How does a nanobody grip a mostly helical surface where hydrophobic side chains lie among charged ones? It has to cover leucine and isoleucine while accommodating nearby glutamate, lysine and arginine, whose charges are costly to bury without a partner. The target posing this problem is CutA, a divalent-cation tolerance protein from Pseudomonadota.

Target sequence: MTASIIYVTVGDQKEAHLIASTIVEERLVSSVNIVDSVRSYYWWSSDVQQREEFLLIAKTRTTGVDAAIERIRAIHSYECPCIVSWPIGKGNKDYLEWIGRETEGTEMG

Starting nanobody: EVQLVESGGGLVQAGGSLRLSCVASGIISSSNVMAWYRQPPGNERDWVATITSRGTIYADSVKGRFTVSRDNAKNTLYLQMNSLEPEDTATYYCWDADEKIWGQGTLVTVSS

Predicted starting complex, target first:
Amino acid sequence: MTASIIYVTVGDQKEAHLIASTIVEERLVSSVNIVDSVRSYYWWSSDVQQREEFLLIAKTRTTGVDAAIERIRAIHSYECPCIVSWPIGKGNKDYLEWIGRETEGTEMG
Amino acid sequence: EVQLVESGGGLVQAGGSLRLSCVASGIISSSNVMAWYRQPPGNERDWVATITSRGTIYADSVKGRFTVSRDNAKNTLYLQMNSLEPEDTATYYCWDADEKIWGQGTLVTVSS
């Protein structure tokens, strides 16, 4: 079993709670950390913009990443939200196994 | 176009109960994520509860006092509010996160 991090930014604290609670309750991810204040710099309409945003850091099995991203995209308010992932290389084996256990049932249709 | 209409708000004494309804004008998939939010006077809209096909998660401030239920046959989402406190005074909104639709809101006033 391989686990991955999903990294999501949202512009609104109440949306951060909605997304986090949804993907945990649906067992798409085992857990989400919400970071309340993230300063973002990005290109928009040919200008560099600044915005205070919220960061979600979610953990799930790698085989479940695509389903989790699809769900997040469906309920995210941005047209092109930052939703990216990367595999976890090394970690606490008990924690990595826990990620797999908590997300195993959601892959069944 | 699906519309959401909240009802059941009103004036209630502290310690009382109230049941809000959110009625959809069309069919809403049971897999849609629904939510209750509230906006206290002069403040921003706050998250209250998230409702998925698997269950419901509540904000800490309402846990144990508020309960969400669904009647899919009536396209209706309910919010049962018990042990109401003055701090629960707000306009309550339902939200369909998949369709990105807000209801118009229903005002709840809790007096001491």

Residues are numbered sequentially along each chain, not by an antibody scheme. All structures and changes in binding described here are computed, and none is measured.

## Mutant 1: D98A

Does D98A, in CDR3, hurt or help binding?

Prediction: It hurts badly, and the starting design remains the running best. The binder's Asp98 forms a salt bridge with the target's Arg71. Alanine has no charge to offer, and the mutant finds no reliable binding position, which suggests that the charge pair helps anchor the loop.

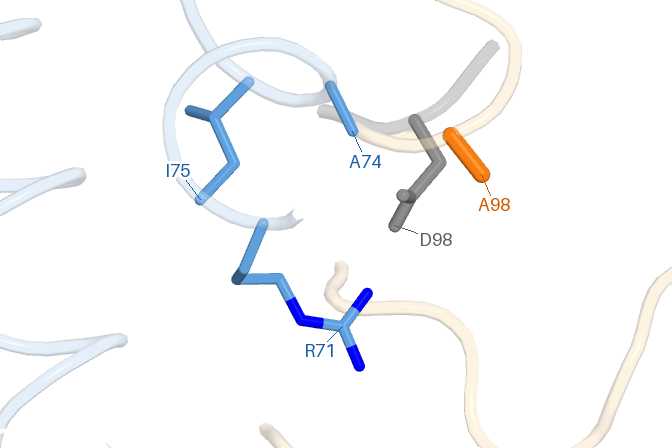
D98A near the target's Arg71, Ala74 and Ile75, with the old side chain gray, the new one orange and target residues blue. Here and below, any dashes link polar atoms that lie close in one sampled model; only those that persist from model to model count as bonds in the text.

## Mutant 2: D98Y

How does D98Y compare with the running best?

Prediction: It probably underperforms by a wide margin. Tyrosine could in principle stack against the target's Arg71, but no convincing complex emerges. With a small and a large neutral replacement both faring poorly, the lost negative charge is the likeliest common cause.

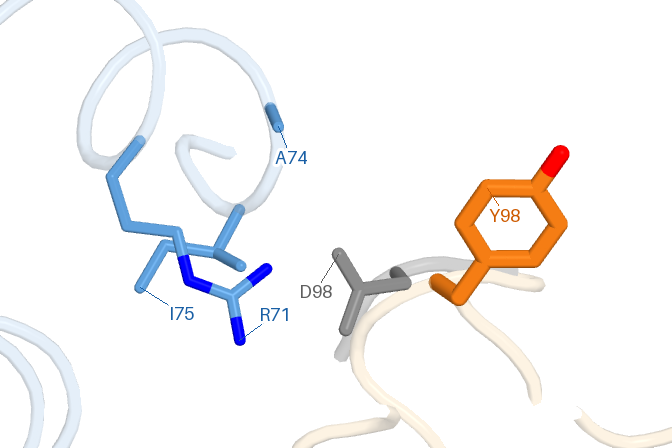
D98Y laid onto the earlier pose, with the target's Arg71, Ala74 and Ile75.

## Mutant 3: T50S

Is the CDR2 mutant T50S worse at binding than the running best?

Prediction: Yes, far worse. The binder's Thr50 rests against the target's Leu18, Ser21 and Thr22 and hydrogen bonds to Ser21. Serine keeps the hydroxyl, yet the docking becomes uncertain. Threonine's methyl group may both fill space against the helix and hold the hydroxyl in position.

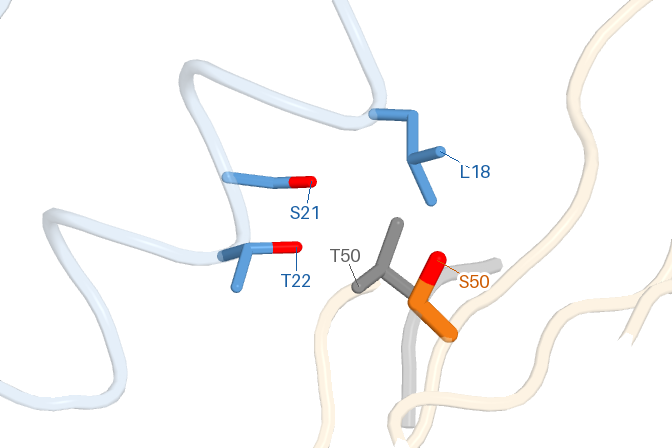
T50S laid onto the earlier pose, with the target's Leu18, Ser21 and Thr22.

## Mutant 4: T52I

How does T52I, in CDR2, look for binding?

Prediction: Poor, as binding deteriorates. The binder's Thr52 lies against the target's Thr22, Glu25 and Glu26. With isoleucine the nanobody docks differently, and this residue meets Leu18, Thr22 and Ile75 instead. A larger, wholly nonpolar side chain may be ill suited to the spot beside the glutamates.

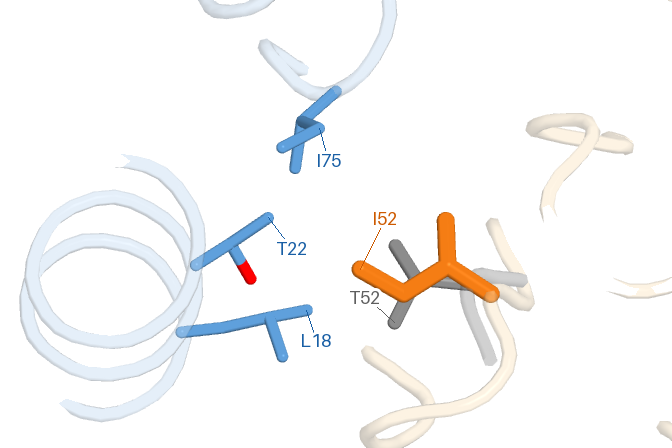
T52I with the old binder laid onto the new pose, beside the target's Leu18, Thr22 and Ile75.

## Mutant 5: T50I

Should I expect T50I to boost binding?

Prediction: No, expect a steep decline. Isoleucine branches like the binder's Thr50 but is larger and cannot hydrogen bond to the target's Ser21, and the mutant has no dependable pose. Taken with serine, this suggests that the position needs threonine's shape and hydroxyl together.

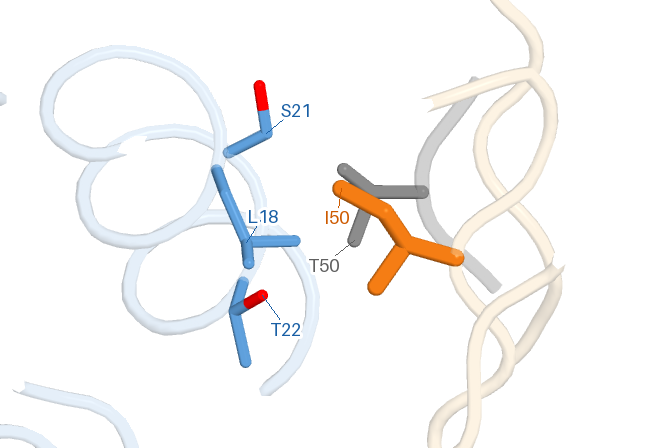
T50I beside the target's Leu18, Ser21 and Thr22.

## Mutant 6: T56H

Does T56H, in CDR2, help or hurt binding?

Prediction: It hurts greatly. The binder's Thr56 only grazes the target's Glu25, yet histidine leaves the complex without a well-defined arrangement. So light a contact does not explain the loss; the ring may disturb the loop itself.

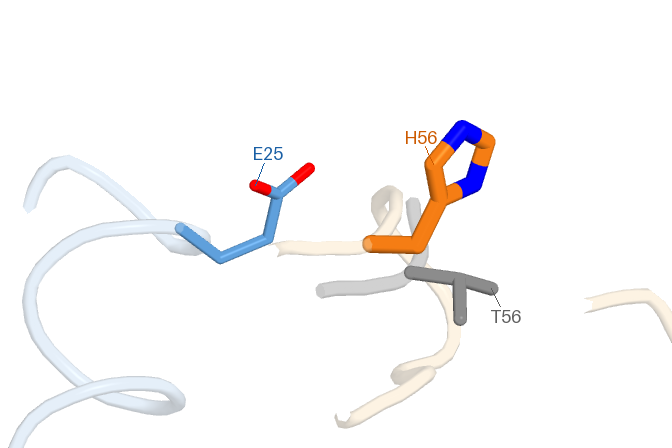
T56H near the target's Glu25.

## Mutant 7: T56A

How does T56A measure up to the running best?

Prediction: It probably falls short. Alanine still brushes the target's Glu25, and the binder's Ala97 gains contact with the target's Leu18, so the contacts do not account for the decline. Since both larger and smaller residues lose ground, Thr56 may support the shape of CDR2.

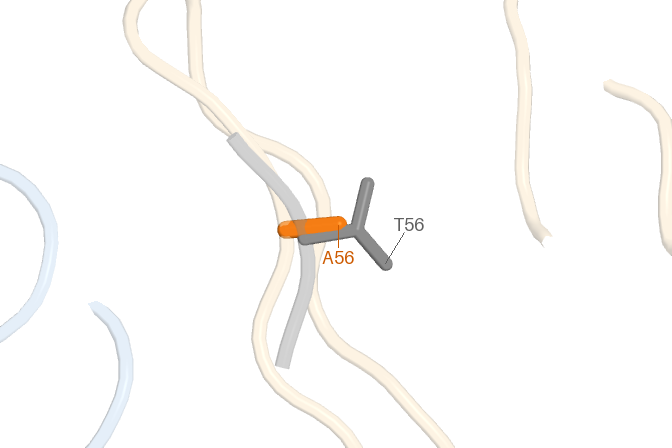
T56A, with no target residue close enough to be drawn.

## Mutant 8: R54F

Is the CDR2 mutant R54F a weaker binder than the running best?

Prediction: Yes, much weaker. The binder's Arg54 lies along the target's Glu25 and Glu26 and hydrogen bonds to the Glu25 backbone, although it also sits near the like-charged Arg27. Phenylalanine offers neither charge nor a hydrogen-bonding side chain, and no trustworthy pose results. Arginine's favorable contacts appear to outweigh any repulsion.

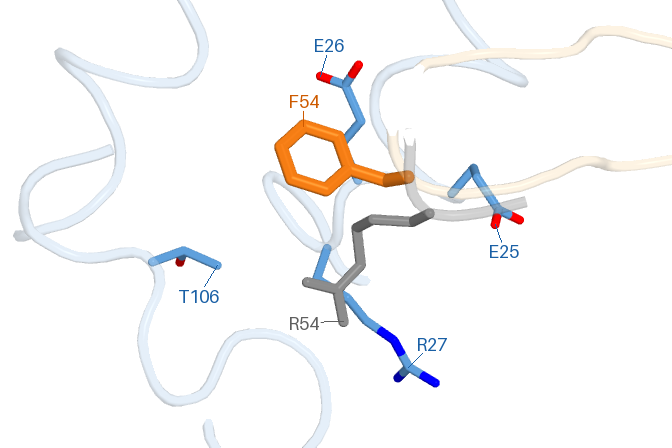
R54F with the target's Glu25, Glu26, Arg27 and Thr106.

## Mutant 9: R54Y

What is the outlook for binding with R54Y?

Prediction: Very poor, with a large loss. Tyrosine brings a hydroxyl, but this mutant also fails to settle on the target. A rigid ring probably cannot follow the target's Glu25 and Glu26 as the binder's flexible, positive Arg54 does.

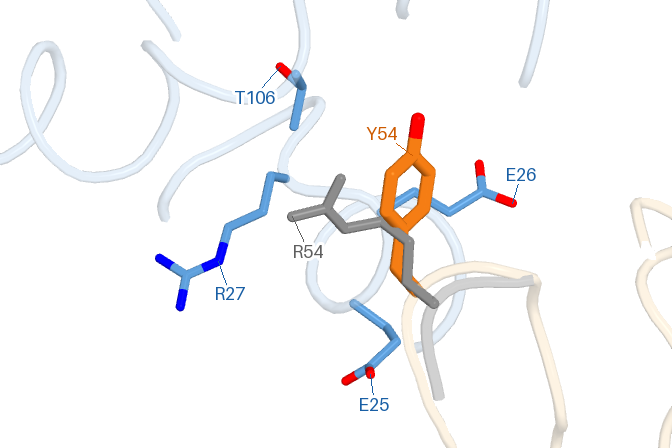
R54Y laid onto the earlier pose, with the target's Glu25, Glu26, Arg27 and Thr106.

## Mutant 10: R54E

Is R54E likely to strengthen binding?

Prediction: No, expect a decline. Glutamate could attract the target's Arg27, but it would also face Glu25 and Glu26, and its placement is uncertain. The loss is smaller than with either aromatic residue, so charge alone cannot explain the series. Arginine's reach and hydrogen bonding probably matter too.

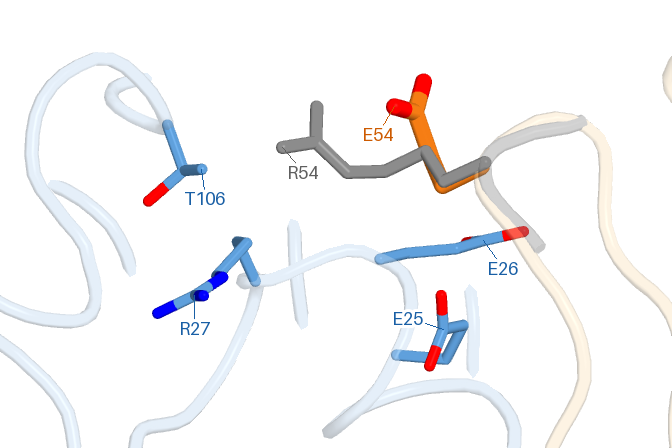
R54E with the target's Glu25, Glu26, Arg27 and Thr106.

## Mutant 11: S53Y

Does S53Y, in CDR2, hurt or help binding?

Prediction: It helps, and this mutant becomes the running best. The binder's Ser53 has no consistent contact with the target, whereas tyrosine reaches Glu26 and lies against it. The ring probably adds contact surface by covering the nonpolar stem of the glutamate side chain.

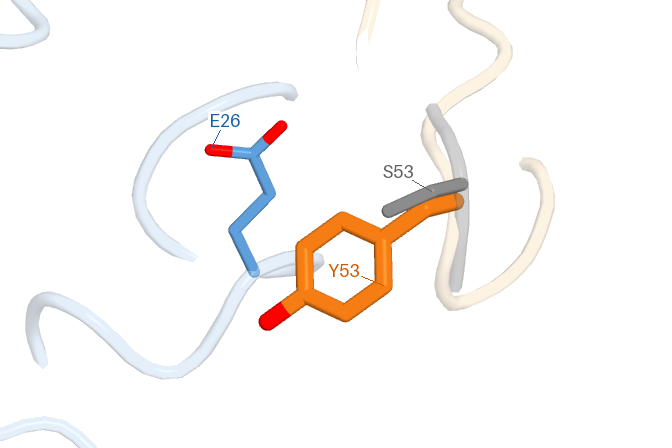
S53Y beside the target's Glu26.

## Mutant 12: S31Y

How does adding S31Y, in CDR1, compare with the running best?

Prediction: It probably outperforms it, and is carried forward with S53Y. The binder's Ser31 makes a backbone hydrogen bond to the target's Arg71. Tyrosine preserves that bond and also rests against the arginine. Aromatic rings pair well with arginine's flat charged group, which may explain the gain.

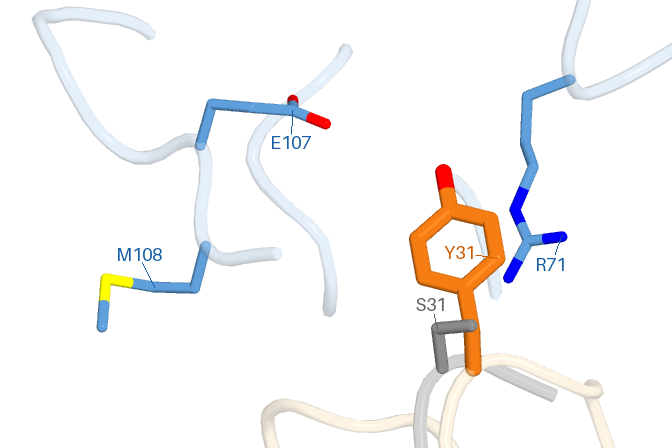
S31Y with the target's Arg71, Glu107 and Met108.

## Mutant 13: T52D

Is the T52D mutant worse at binding than the running best?

Prediction: Yes, far worse. Replacing the binder's Thr52 with aspartate would put a negative charge beside the target's Glu25 and Glu26, and no credible complex forms. Repulsion is a plausible contributor, although the earlier loss with isoleucine suggests that size and shape also count.

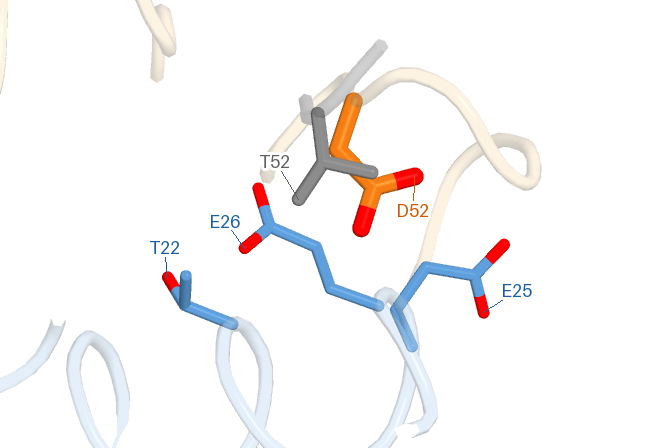
T52D laid onto the earlier pose, with the target's Thr22, Glu25 and Glu26.

## Mutant 14: I57Y

How does I57Y, in CDR2, look for binding?

Prediction: Poor, as binding deteriorates sharply. The binder's Ile57 sits against the target's Ser21 and Glu25, and with tyrosine there the nanobody has no clear resting place. The ring may be too bulky for a position already close to the helix.

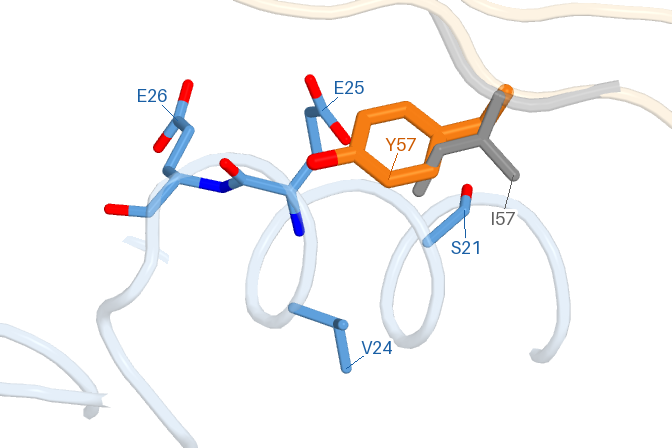
I57Y laid onto the earlier pose, with the target's Ser21, Val24, Glu25 and Glu26.

## Mutant 15: I57V

Should I expect I57V to boost binding?

Prediction: Yes, a boost is likely, and I57V joins both tyrosines in the running best. Valine keeps isoleucine's contacts with the target's Ser21 and Glu25, while the binder's framework Tyr37 loses a hydrogen bond to the target's Lys14 backbone. These contacts do not explain the gain, though a snug space would fit both the valine and tyrosine results.

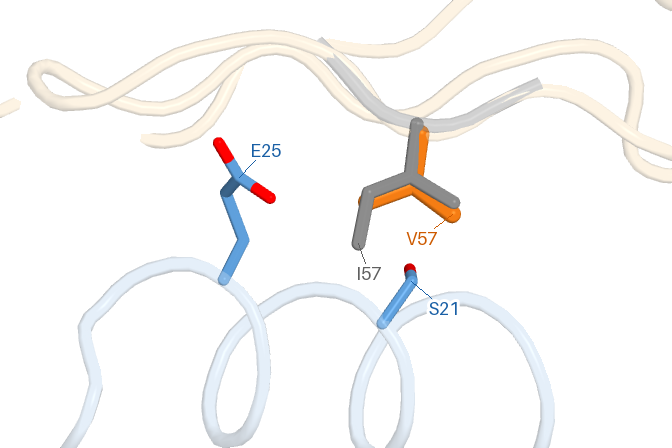
I57V beside the target's Ser21 and Glu25.

## Mutant 16: T50S

Does T50S help or hurt now that the running best carries S31Y, S53Y and I57V?

Prediction: It again hurts badly. The binder's Thr50 still touches the target's Leu18, Ser21 and Thr22 and hydrogen bonds to Ser21, while serine gives no reliable docking. Gains elsewhere apparently cannot make up for the missing methyl group.

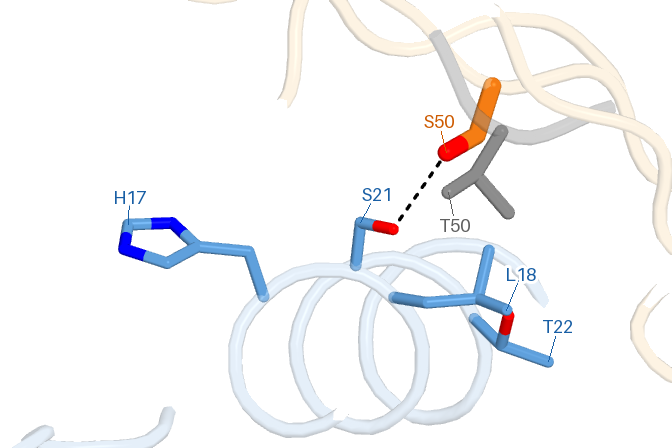
T50S with the target's His17, Leu18, Ser21 and Thr22.

## Mutant 17: T52L

How does T52L fare against the running best?

Prediction: It probably falls far behind. The binder's Thr52 nestles among the target's Thr22, Glu25 and Glu26, and the longer, nonpolar leucine yields no convincing pose. Together with isoleucine and aspartate, this points to a need for something compact and polar but uncharged.

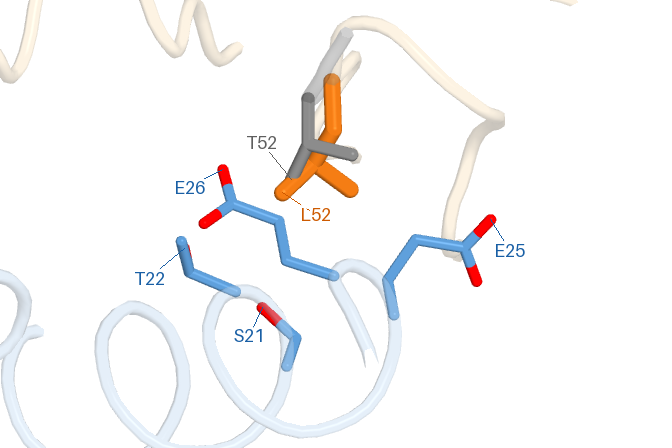
T52L with the target's Ser21, Thr22, Glu25 and Glu26.

## Mutant 18: R54Y

Is R54Y, made in the current running best, a weaker binder?

Prediction: Yes, much weaker. Here the binder's Arg54 touches the target's Arg27 as well as Glu25 and Glu26, and keeps its hydrogen bond to the Glu25 backbone. Tyrosine again leaves the docking unresolved, suggesting that a ring cannot stand in for these interactions even though one suits neighboring position 53.

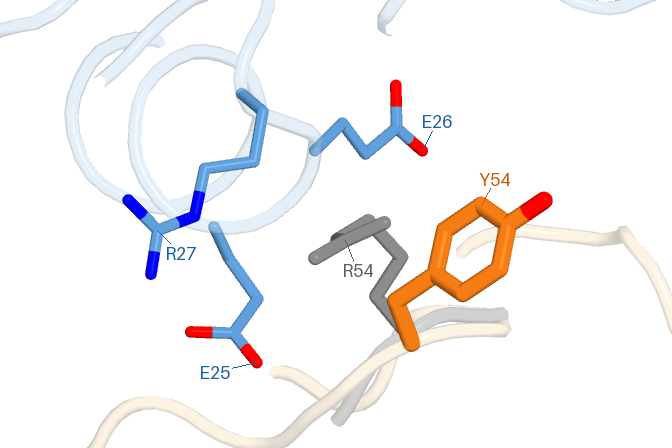
R54Y laid onto the earlier pose, with the target's Glu25, Glu26 and Arg27.

## What does this target want from a binder?

The best design overall carries S31Y, S53Y and I57V. It is predicted to bind far better than the starting nanobody, and its interface is modelled with confidence.

Final nanobody: EVQLVESGGGLVQAGGSLRLSCVASGIISSYNVMAWYRQPPGNERDWVATITYRGTVYADSVKGRFTVSRDNAKNTLYLQMNSLEPEDTATYYCWDADEKIWGQGTLVTVSS

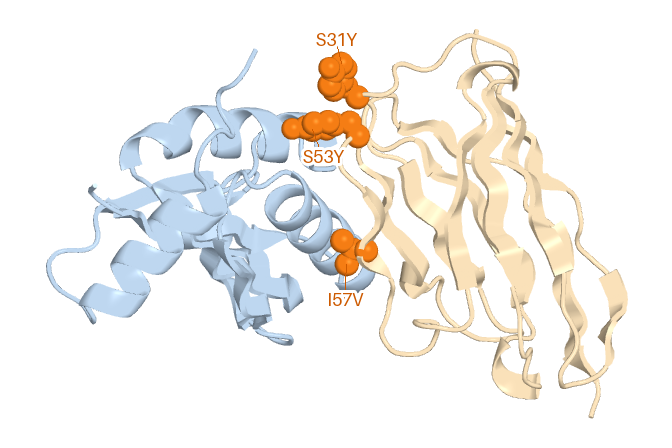
The final complex, with the target pale blue, the binder pale orange and the side chains that differ from the start as orange spheres.

The predictions favor a close fit between CDR2 and the target helix bearing Leu18, Ser21, Thr22, Glu25 and Glu26. On the binder, that means threonine at 50 for packing and a hydrogen bond, threonine at 52 beside the glutamates, and a small branched valine at 57. Arg54 bonds to the target's Glu25 backbone, and in CDR3 Asp98 supplies the negative partner for the target's Arg71. Thr56 is also favored despite its slight contact.

The binder's framework Tyr37, Arg45 and Trp47 meet the target's Lys14, with Trp47 also covering His17 and Ser21. Its Val33 and Ala97 touch the target's Ile75, and its Lys100 bonds to the Ala74 backbone. None of these binder positions is varied, so their preferences are untested.

Tyrosine is favored in place of serine at binder positions 53 and 31, where it can reach the target's Glu26 and Arg71, although the ring's contact with Arg71 is not evident in the final model. The predictions argue against rings at 54, 56, 57 and 98, larger hydrophobic residues at 50 and 52, negative charge at 52 and 54, and trimming Thr50, Thr56 or Asp98.